Client: My target is YedF, a sulfurtransferase-like selenium metabolism protein from Anaerotalea alkaliphila, or possibly one domain of it.

Target sequence: MGTIIVINNEGFGQGDAELGRKLLGAFLRKLWVRQDKPEAIILYNGGVKIAARGSDILDAVKGLESAGVDILACGTCVEHFGLQDSMAGARISNMEEISNRMMTAEKVVTV

Starting nanobody: DVQLQASGGGSVQAGGSLRLSCVASQNNIRFSTMGWYRQVPGSQRERVALIFADYPDYAGSVEGRFTISRDNAKNSIYLQMNNLKPEDSAVYYCRAYARRIYWGQGTQVTVSS

Co-folded model of the target and the binder:
């Protein structure tokens, strides 16, 4: 049982969108350098955009994947935003897998 | 400390099969996700297969050819690799998670045409 990070928007927190994106990038880069890692990162809704080509945070997403963090993107969300051909990080998942991961995690952190 | 012992690599001709094994040391650590990654010199490690409980996931390049399985009683995972191709040649690392990610030392797989 491990820690799951859920990212449901392309920004960290509500308020200023530009600041939110900068904070999310900083958070993921800090996770990247930590010894302890989340078991998985789940992206849904606007959060899937951080794993698409052109994302300012794509380097952190790919770095975390290369370090062995399992990063799942909601397939319905990717389709909704038309990102099927633009995804460059994360693997495509579905709500059955995502709900199972969230319900069996020891700790779920939504950012 | 946790040690992951990977074995089963070797040389095989294209179309052949290999079975990799990975056994974790007996440290009373319960792993949640386990899996296999591979690395070609000059590239980053890439995911090959992961298993969480009974849910396997495969990279698209190996889907239908590779099968991951897990034996929780033996704290081990396996990778059955069928219909091997030269592009599957790499060092294969087993990987396990318990608060952090643990890596095995790797086992070389070489597929000749």
């Amino acid at each position: 049982m491990g820690t799951i990070i859920v990212i449901n928007n392309e920004g960290f927190g509500q308020g200023d969108a530009e600041l939110g994106r900068k904070l999310l990038g900083a958070f993921l880069r800090k996770l990247w350098v930590r010894q302890d890692k989340p078991e998985a990162i789940i992206l849904y809704n606007g959060g899937v955009k951080i794993a698409a080509r052109g994302s300012d945070i794509l380097d952190a997403v790919k770095g975390l994947e290369s370090a062995g963090v399992d990063i799942l993107a909601c397939g319905t969300c990717v389709e909704h935003f038309g990102l099927q051909d633009s995804m460059a990080g994360a693997r495509i998942s579905n709500m059955e897998e995502i709900s199972n991961r969230m319900m069996t995690a020891e700790k779920v952190v939504t950012v | 400390d946790v040690q992951l012992q990977a074995s089963g690599g070797g040389s095989v001709q294209a179309g052949g099969s290999l079975r990799l094994s990975c056994v974790a040391s007996q440290n009373n650590i319960r792993f949640s996700t386990m899996g296999w990654y591979r690395q070609v010199p000059g590239s980053q490690r890439e995911r090959v297969a992961l298993i969480f409980a009974d849910y396997p996931d495969y990279a698209g390049s190996v889907e239908g050819r590779f099968t991951i399985s897990r034996d929780n009683a033996k704290n081990s995972i396996y990778l059955q690799m069928n219909n091997l191709k030269p592009e599957d040649s790499a060092v294969y690392y087993c990987r396990a998670y318990a608060r952090r990610i643990y890596w095995g030392q790797g086992t070389q797989v070489t597929v000749s045409s």

Where is the site?

Consultant: Numbering each chain sequentially, it spans the target's N-terminus, the loop from Q35 to E39, the stretch from S66 to D70, R91 on a strand, and a helix carrying R101 and T104. The nanobody meets it with all three CDRs and part of its framework. Every structure and binding outcome here is computed, with no experiment behind it. Each step mutates the incumbent, the best design so far, and is compared with it.

Client: What do F52→I in CDR2 and Y97→W in CDR3 do?

Consultant: Predicted affinity falls. The binder's F52 rests against target E39, R101 and T104, while its Y97 lies along target K37 to E39, hydrogen-bonding to the backbone. The variant has no reliable pose, so the mutations' effects cannot be separated.

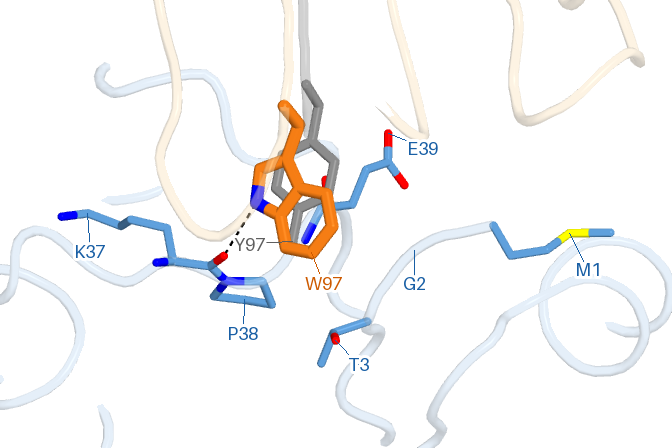
Y97→W near target K37, P38 and E39, with the old side chain gray, the new one orange and target residues blue. Dashes in these pictures mark polar contacts in a single prediction; some don't hold up in repeat predictions, and the text doesn't count them.

Client: And F52→L with R95→Y in CDR3?

Consultant: That is also a predicted loss. Leucine removes the aromatic ring at 52, and tyrosine replaces an arginine that hydrogen-bonds to the backbone of target G68. Either could matter, but the placement is too uncertain to tell.

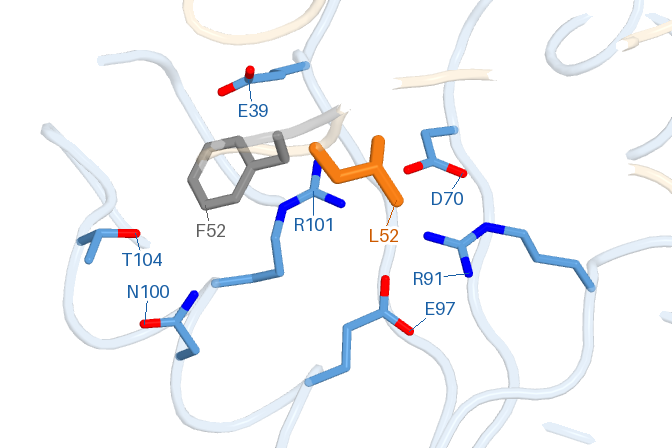
F52→L laid onto the earlier design's pose, near target E39, R101 and T104.

Client: How about F52→Y with R99→K in CDR3?

Consultant: The modelled interaction gets much stronger, and this becomes the incumbent. Y52 keeps the packing on target E39 and R101, reaches M1 and hydrogen-bonds to T104. K99 retains arginine's backbone-to-backbone bond with target K37. The added hydroxyl is a plausible cause, though the mutations arrive together.

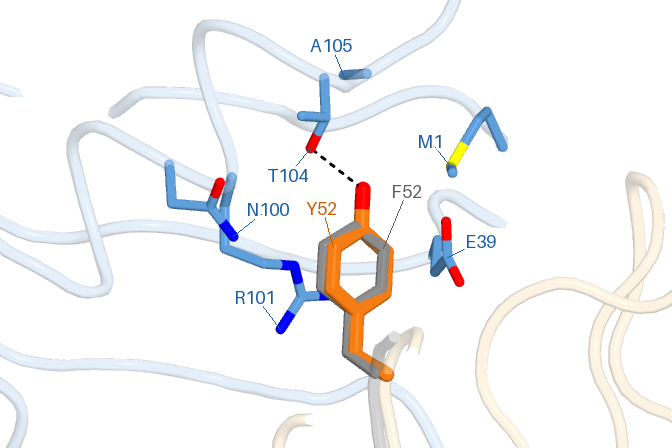
F52→Y among target M1, E39, R101 and T104.

Client: What follows from S32→Y in CDR1 and I101→M in CDR3?

Consultant: A large predicted loss. The binder's small S32 touches target M1 and hydrogen-bonds to E39, while its I101 fits against target K37, G68 and V69. A bulky ring or a longer, flexible chain could disturb those fits, but no dependable pose emerges.

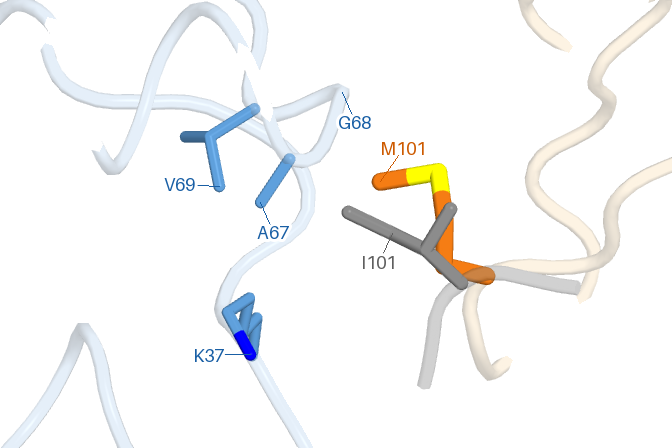
I101→M beside target K37, G68 and V69.

Client: What about R95→D alone?

Consultant: It is predicted to bind more weakly. The bond to target G68 disappears, aspartate finds no lasting contact, and the nanobody sits differently. Arginine can reach a backbone carbonyl and donate a hydrogen bond, which the short, negative aspartate cannot, so R95 probably helps set the pose.

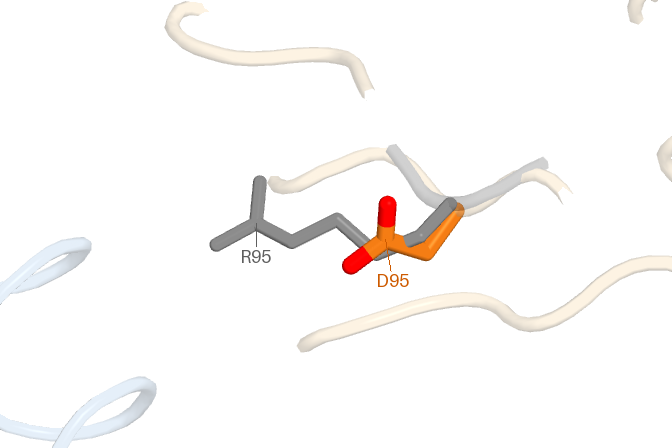
R95→D, with the old binder laid onto the new pose and no target residue close enough to draw.

Client: And L50→Y with D57→G, both in CDR2?

Consultant: Predicted affinity falls sharply. In the incumbent, L50 leans on target D70, and D57 forms a salt bridge with target R91. Tyrosine adds bulk and glycine removes a side chain, but without a trustworthy pose I cannot apportion the loss.

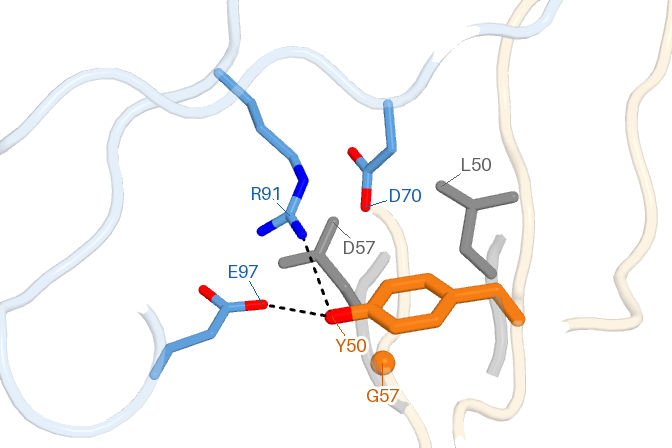
L50→Y and D57→G near target D70, R91 and E97.

Client: How does Y52→H fare with Y97→T?

Consultant: This is expected to be a much weaker binder. Smaller residues replace both the tyrosine bonded to target T104 and the one lying along target K37 to E39. Lost packing may be responsible, although the complex is too uncertain to show it.

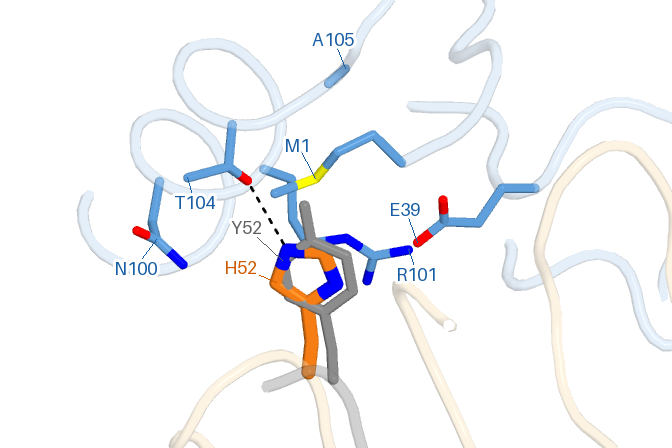
Y52→H near target E39, R101 and T104.

Client: What happens with Y52→W and K99→S?

Consultant: The modelled interaction weakens. W52 contacts target N100, R101 and T104, but loses E39, M1 and the hydrogen bond to T104. S99 only grazes target D36 and K37, without the backbone bond. A new backbone hydrogen bond between framework R45 and target S66 apparently does not compensate.

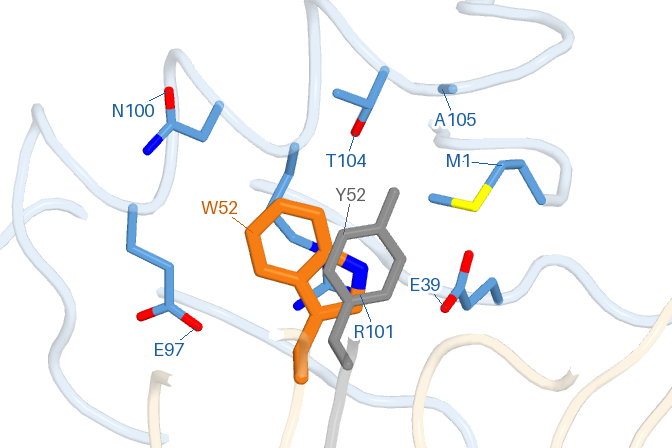
Y52→W near target E39, N100, R101 and T104.

Client: And Y55→K in CDR2 with Y97→R?

Consultant: The predicted loss is large. Neither residue at 55 holds a steady contact here. R97 still bonds to the target's backbone, at K37 and P38, but packs only on E39. The binder's T33 also loses its backbone bond to E39, and its L50 and Y52 slip off target D70 and E39, respectively. I infer that hydrogen bonding cannot replace the ring's fit.

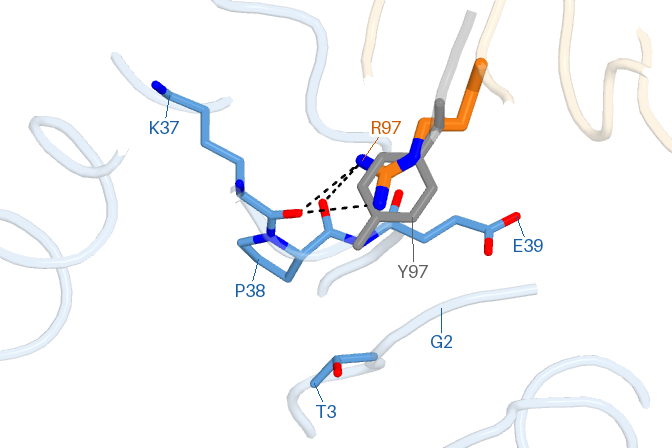
Y97→R beside target K37, P38 and E39.

Client: What does D57→T do by itself?

Consultant: Predicted affinity rises, making this the incumbent, with Y52 and K99 carried along. Threonine still packs on target R91 but gives up the salt bridge. The contacts do not explain the gain, though an exposed salt bridge often contributes little because water already stabilizes both charges.

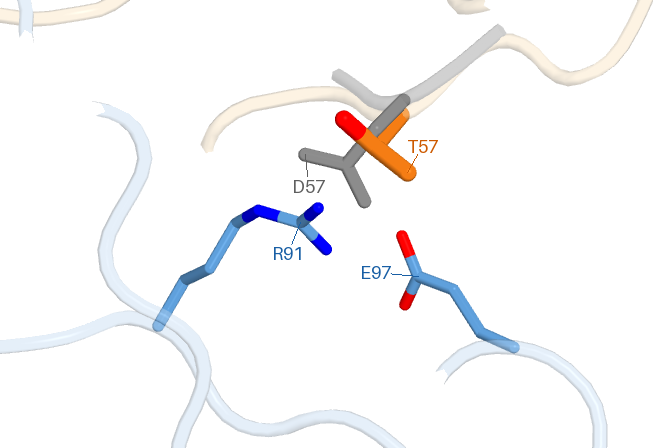
D57→T near target R91 and E97.

Client: How about Y52→K with Y55→T?

Consultant: It is expected to be a weaker binder. K52 gains a salt bridge to target E39, but loses the T104 hydrogen bond and brings positive charge close to target R101. T55 drops the contact with target E97 that Y55 makes in this incumbent. Repulsion and lost packing could both contribute.

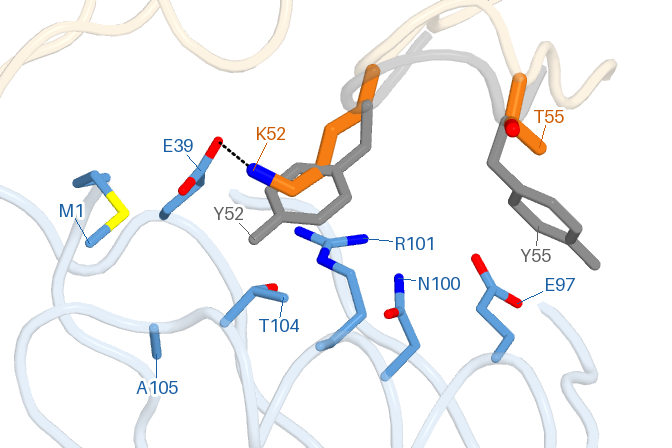
Y52→K and Y55→T near target E39, E97, R101 and T104.

Client: And T57→S with K99→R?

Consultant: Predicted affinity is essentially unchanged, so the incumbent stays. Serine still contacts target R91, while arginine merely brushes target D36 and K37, lacking the backbone bond. Since restoring R99 seems to cost little, the earlier large gain more likely comes from Y52, although the change at 57 clouds that comparison.

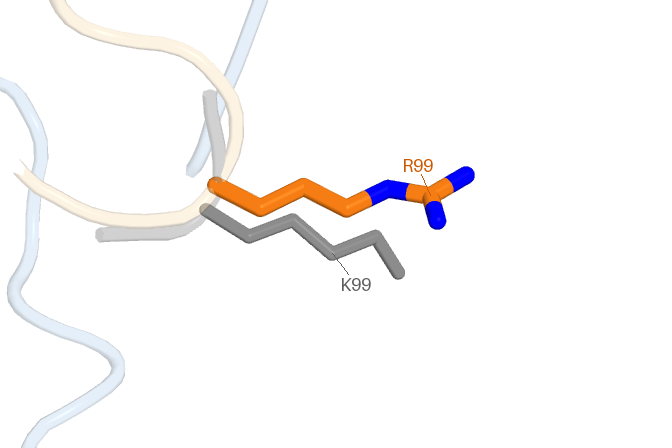
K99→R, with no target residue close enough to draw.

Client: What about Y52→H on its own?

Consultant: The modelled interaction becomes far weaker. Histidine keeps the hydrogen bond to target T104 and the contact with R101, but no longer packs on E39. That suggests the bond alone is insufficient, and that the position needs a ring able to span these residues.

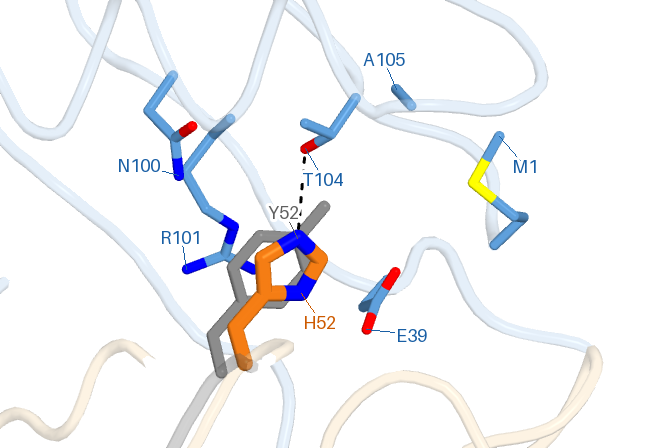
Y52→H among target E39, R101 and T104.

Client: What comes of S32→Y with R100→Y in CDR3?

Consultant: It is predicted to bind much more weakly. Y32 still touches target M1 but loses serine's hydrogen bond to E39. The neighboring T33 loses its backbone bond to E39 too, and T57 leaves target R91. The binder's Y100 adds target D36 to the existing Q35 contact, apparently too little to offset those losses.

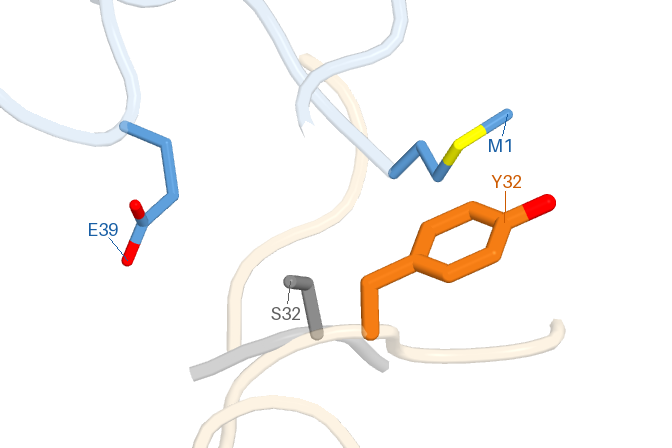
S32→Y beside target M1 and E39.

Client: And K99→W alone?

Consultant: Predicted affinity drops. Tryptophan makes only glancing contact with target D36 and K37, and the backbone bond is gone. Arginine also loses that bond in a design with little predicted change, so it cannot be the whole explanation. The bulky ring may suit this loop poorly.

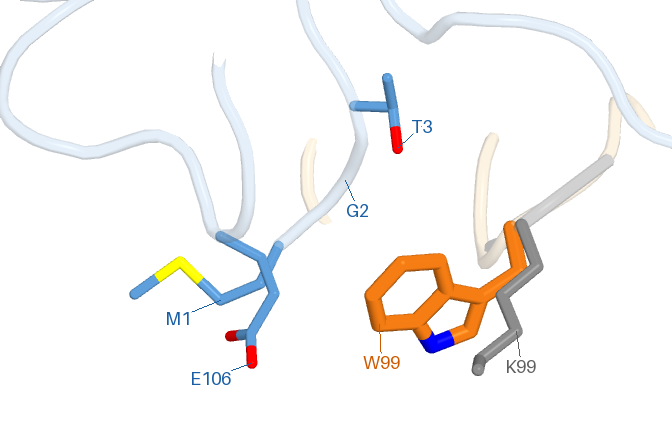
K99→W near target M1, G2, T3 and E106.

Client: How does S32→Y fare with T57→S?

Consultant: The result is a predicted loss. Y32 keeps target M1, but again the hydrogen bond from 32 and the backbone bond from T33 to target E39 vanish. S57 scarcely reaches target R91, while the binder's R100 gains a hydrogen bond to target Q35. Serine at 57 appears tolerable in the earlier pairing, so Y32 is the likelier cause.

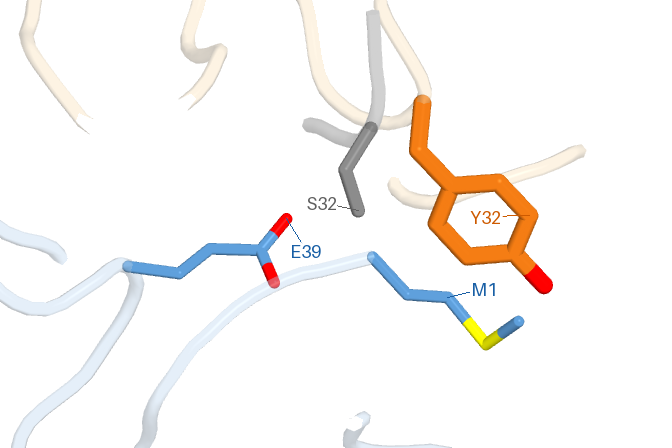
S32→Y near target M1 and E39.

Client: And S32→Y with L50→K?

Consultant: Predicted affinity falls steeply. Lysine might seem a good partner for target D70, where leucine rests, but there is no credible pose to show a salt bridge. With Y32 also displacing the serine bonded to target E39, K50 cannot be judged separately.

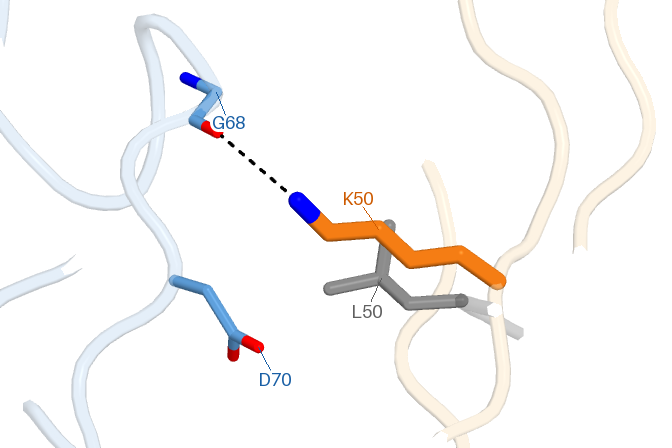
L50→K beside target G68 and D70.

Client: What does Y97→S do alone?

Consultant: It brings a large predicted loss. Tyrosine covers target G2, K37, P38 and E39 and bonds to the backbone of K37 and E39. Serine retains only the packing on E39, and the binder's R100 also leaves target Q35. A hydroxyl apparently achieves little without the ring that holds it against this loop.

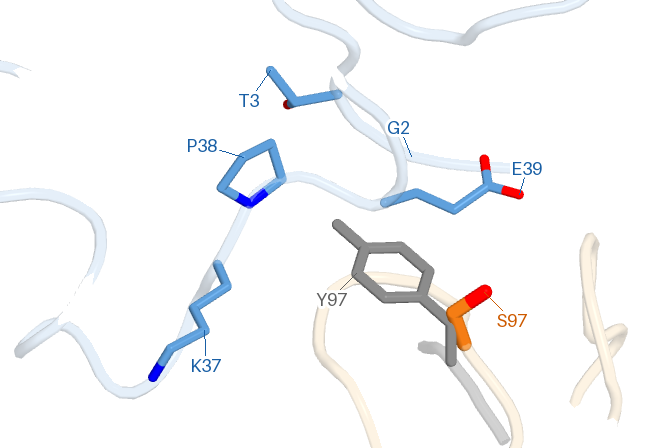
Y97→S near target G2, K37, P38 and E39.

Client: Which design comes out best overall?

Consultant: The one carrying F52→Y, D57→T and R99→K. It is predicted to bind far more tightly than the starting nanobody, with a confidently modelled interface.

Final sequence: DVQLQASGGGSVQAGGSLRLSCVASQNNIRFSTMGWYRQVPGSQRERVALIYADYPTYAGSVEGRFTISRDNAKNSIYLQMNNLKPEDSAVYYCRAYAKRIYWGQGTQVTVSS

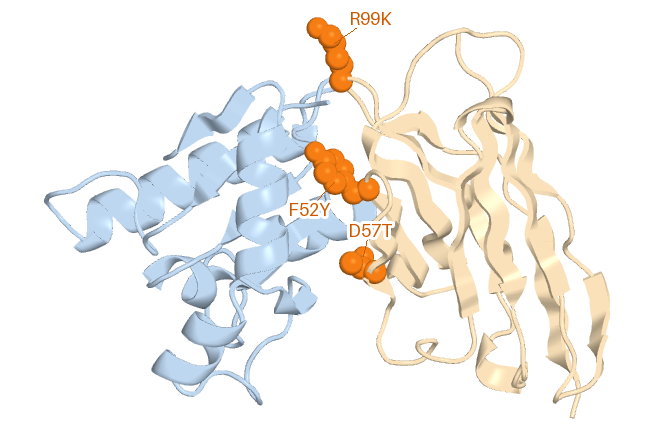
The final complex, with the target pale blue, the binder pale orange and side chains that differ from the start as orange spheres.

Client: So what does this target want from a binder?

Consultant: The predictions favor a binder built around target E39 and its loop. That means tyrosine at 97 to cover the loop and bond to its backbone, and tyrosine at 52 to span E39 and R101 while bonding to T104. Small, polar S32 and T33 supply further hydrogen bonds to E39.

Around that center, they favor arginine at 95 to reach the backbone of target G68, threonine or perhaps serine at 57 against target R91, and lysine or arginine at 99. The binder's L50 and I101 provide packing worth keeping, though neither is mutated alone.

The clearest things to avoid are histidine at 52, serine at 97, aspartate at 95 and tryptophan at 99. Every design with tyrosine at 32, or with another residue replacing Y52 or Y97, also shows a predicted loss, though mostly alongside a second mutation. On this surface, the predictions favor close fit and well-placed hydrogen bonds over simply pairing opposite charges.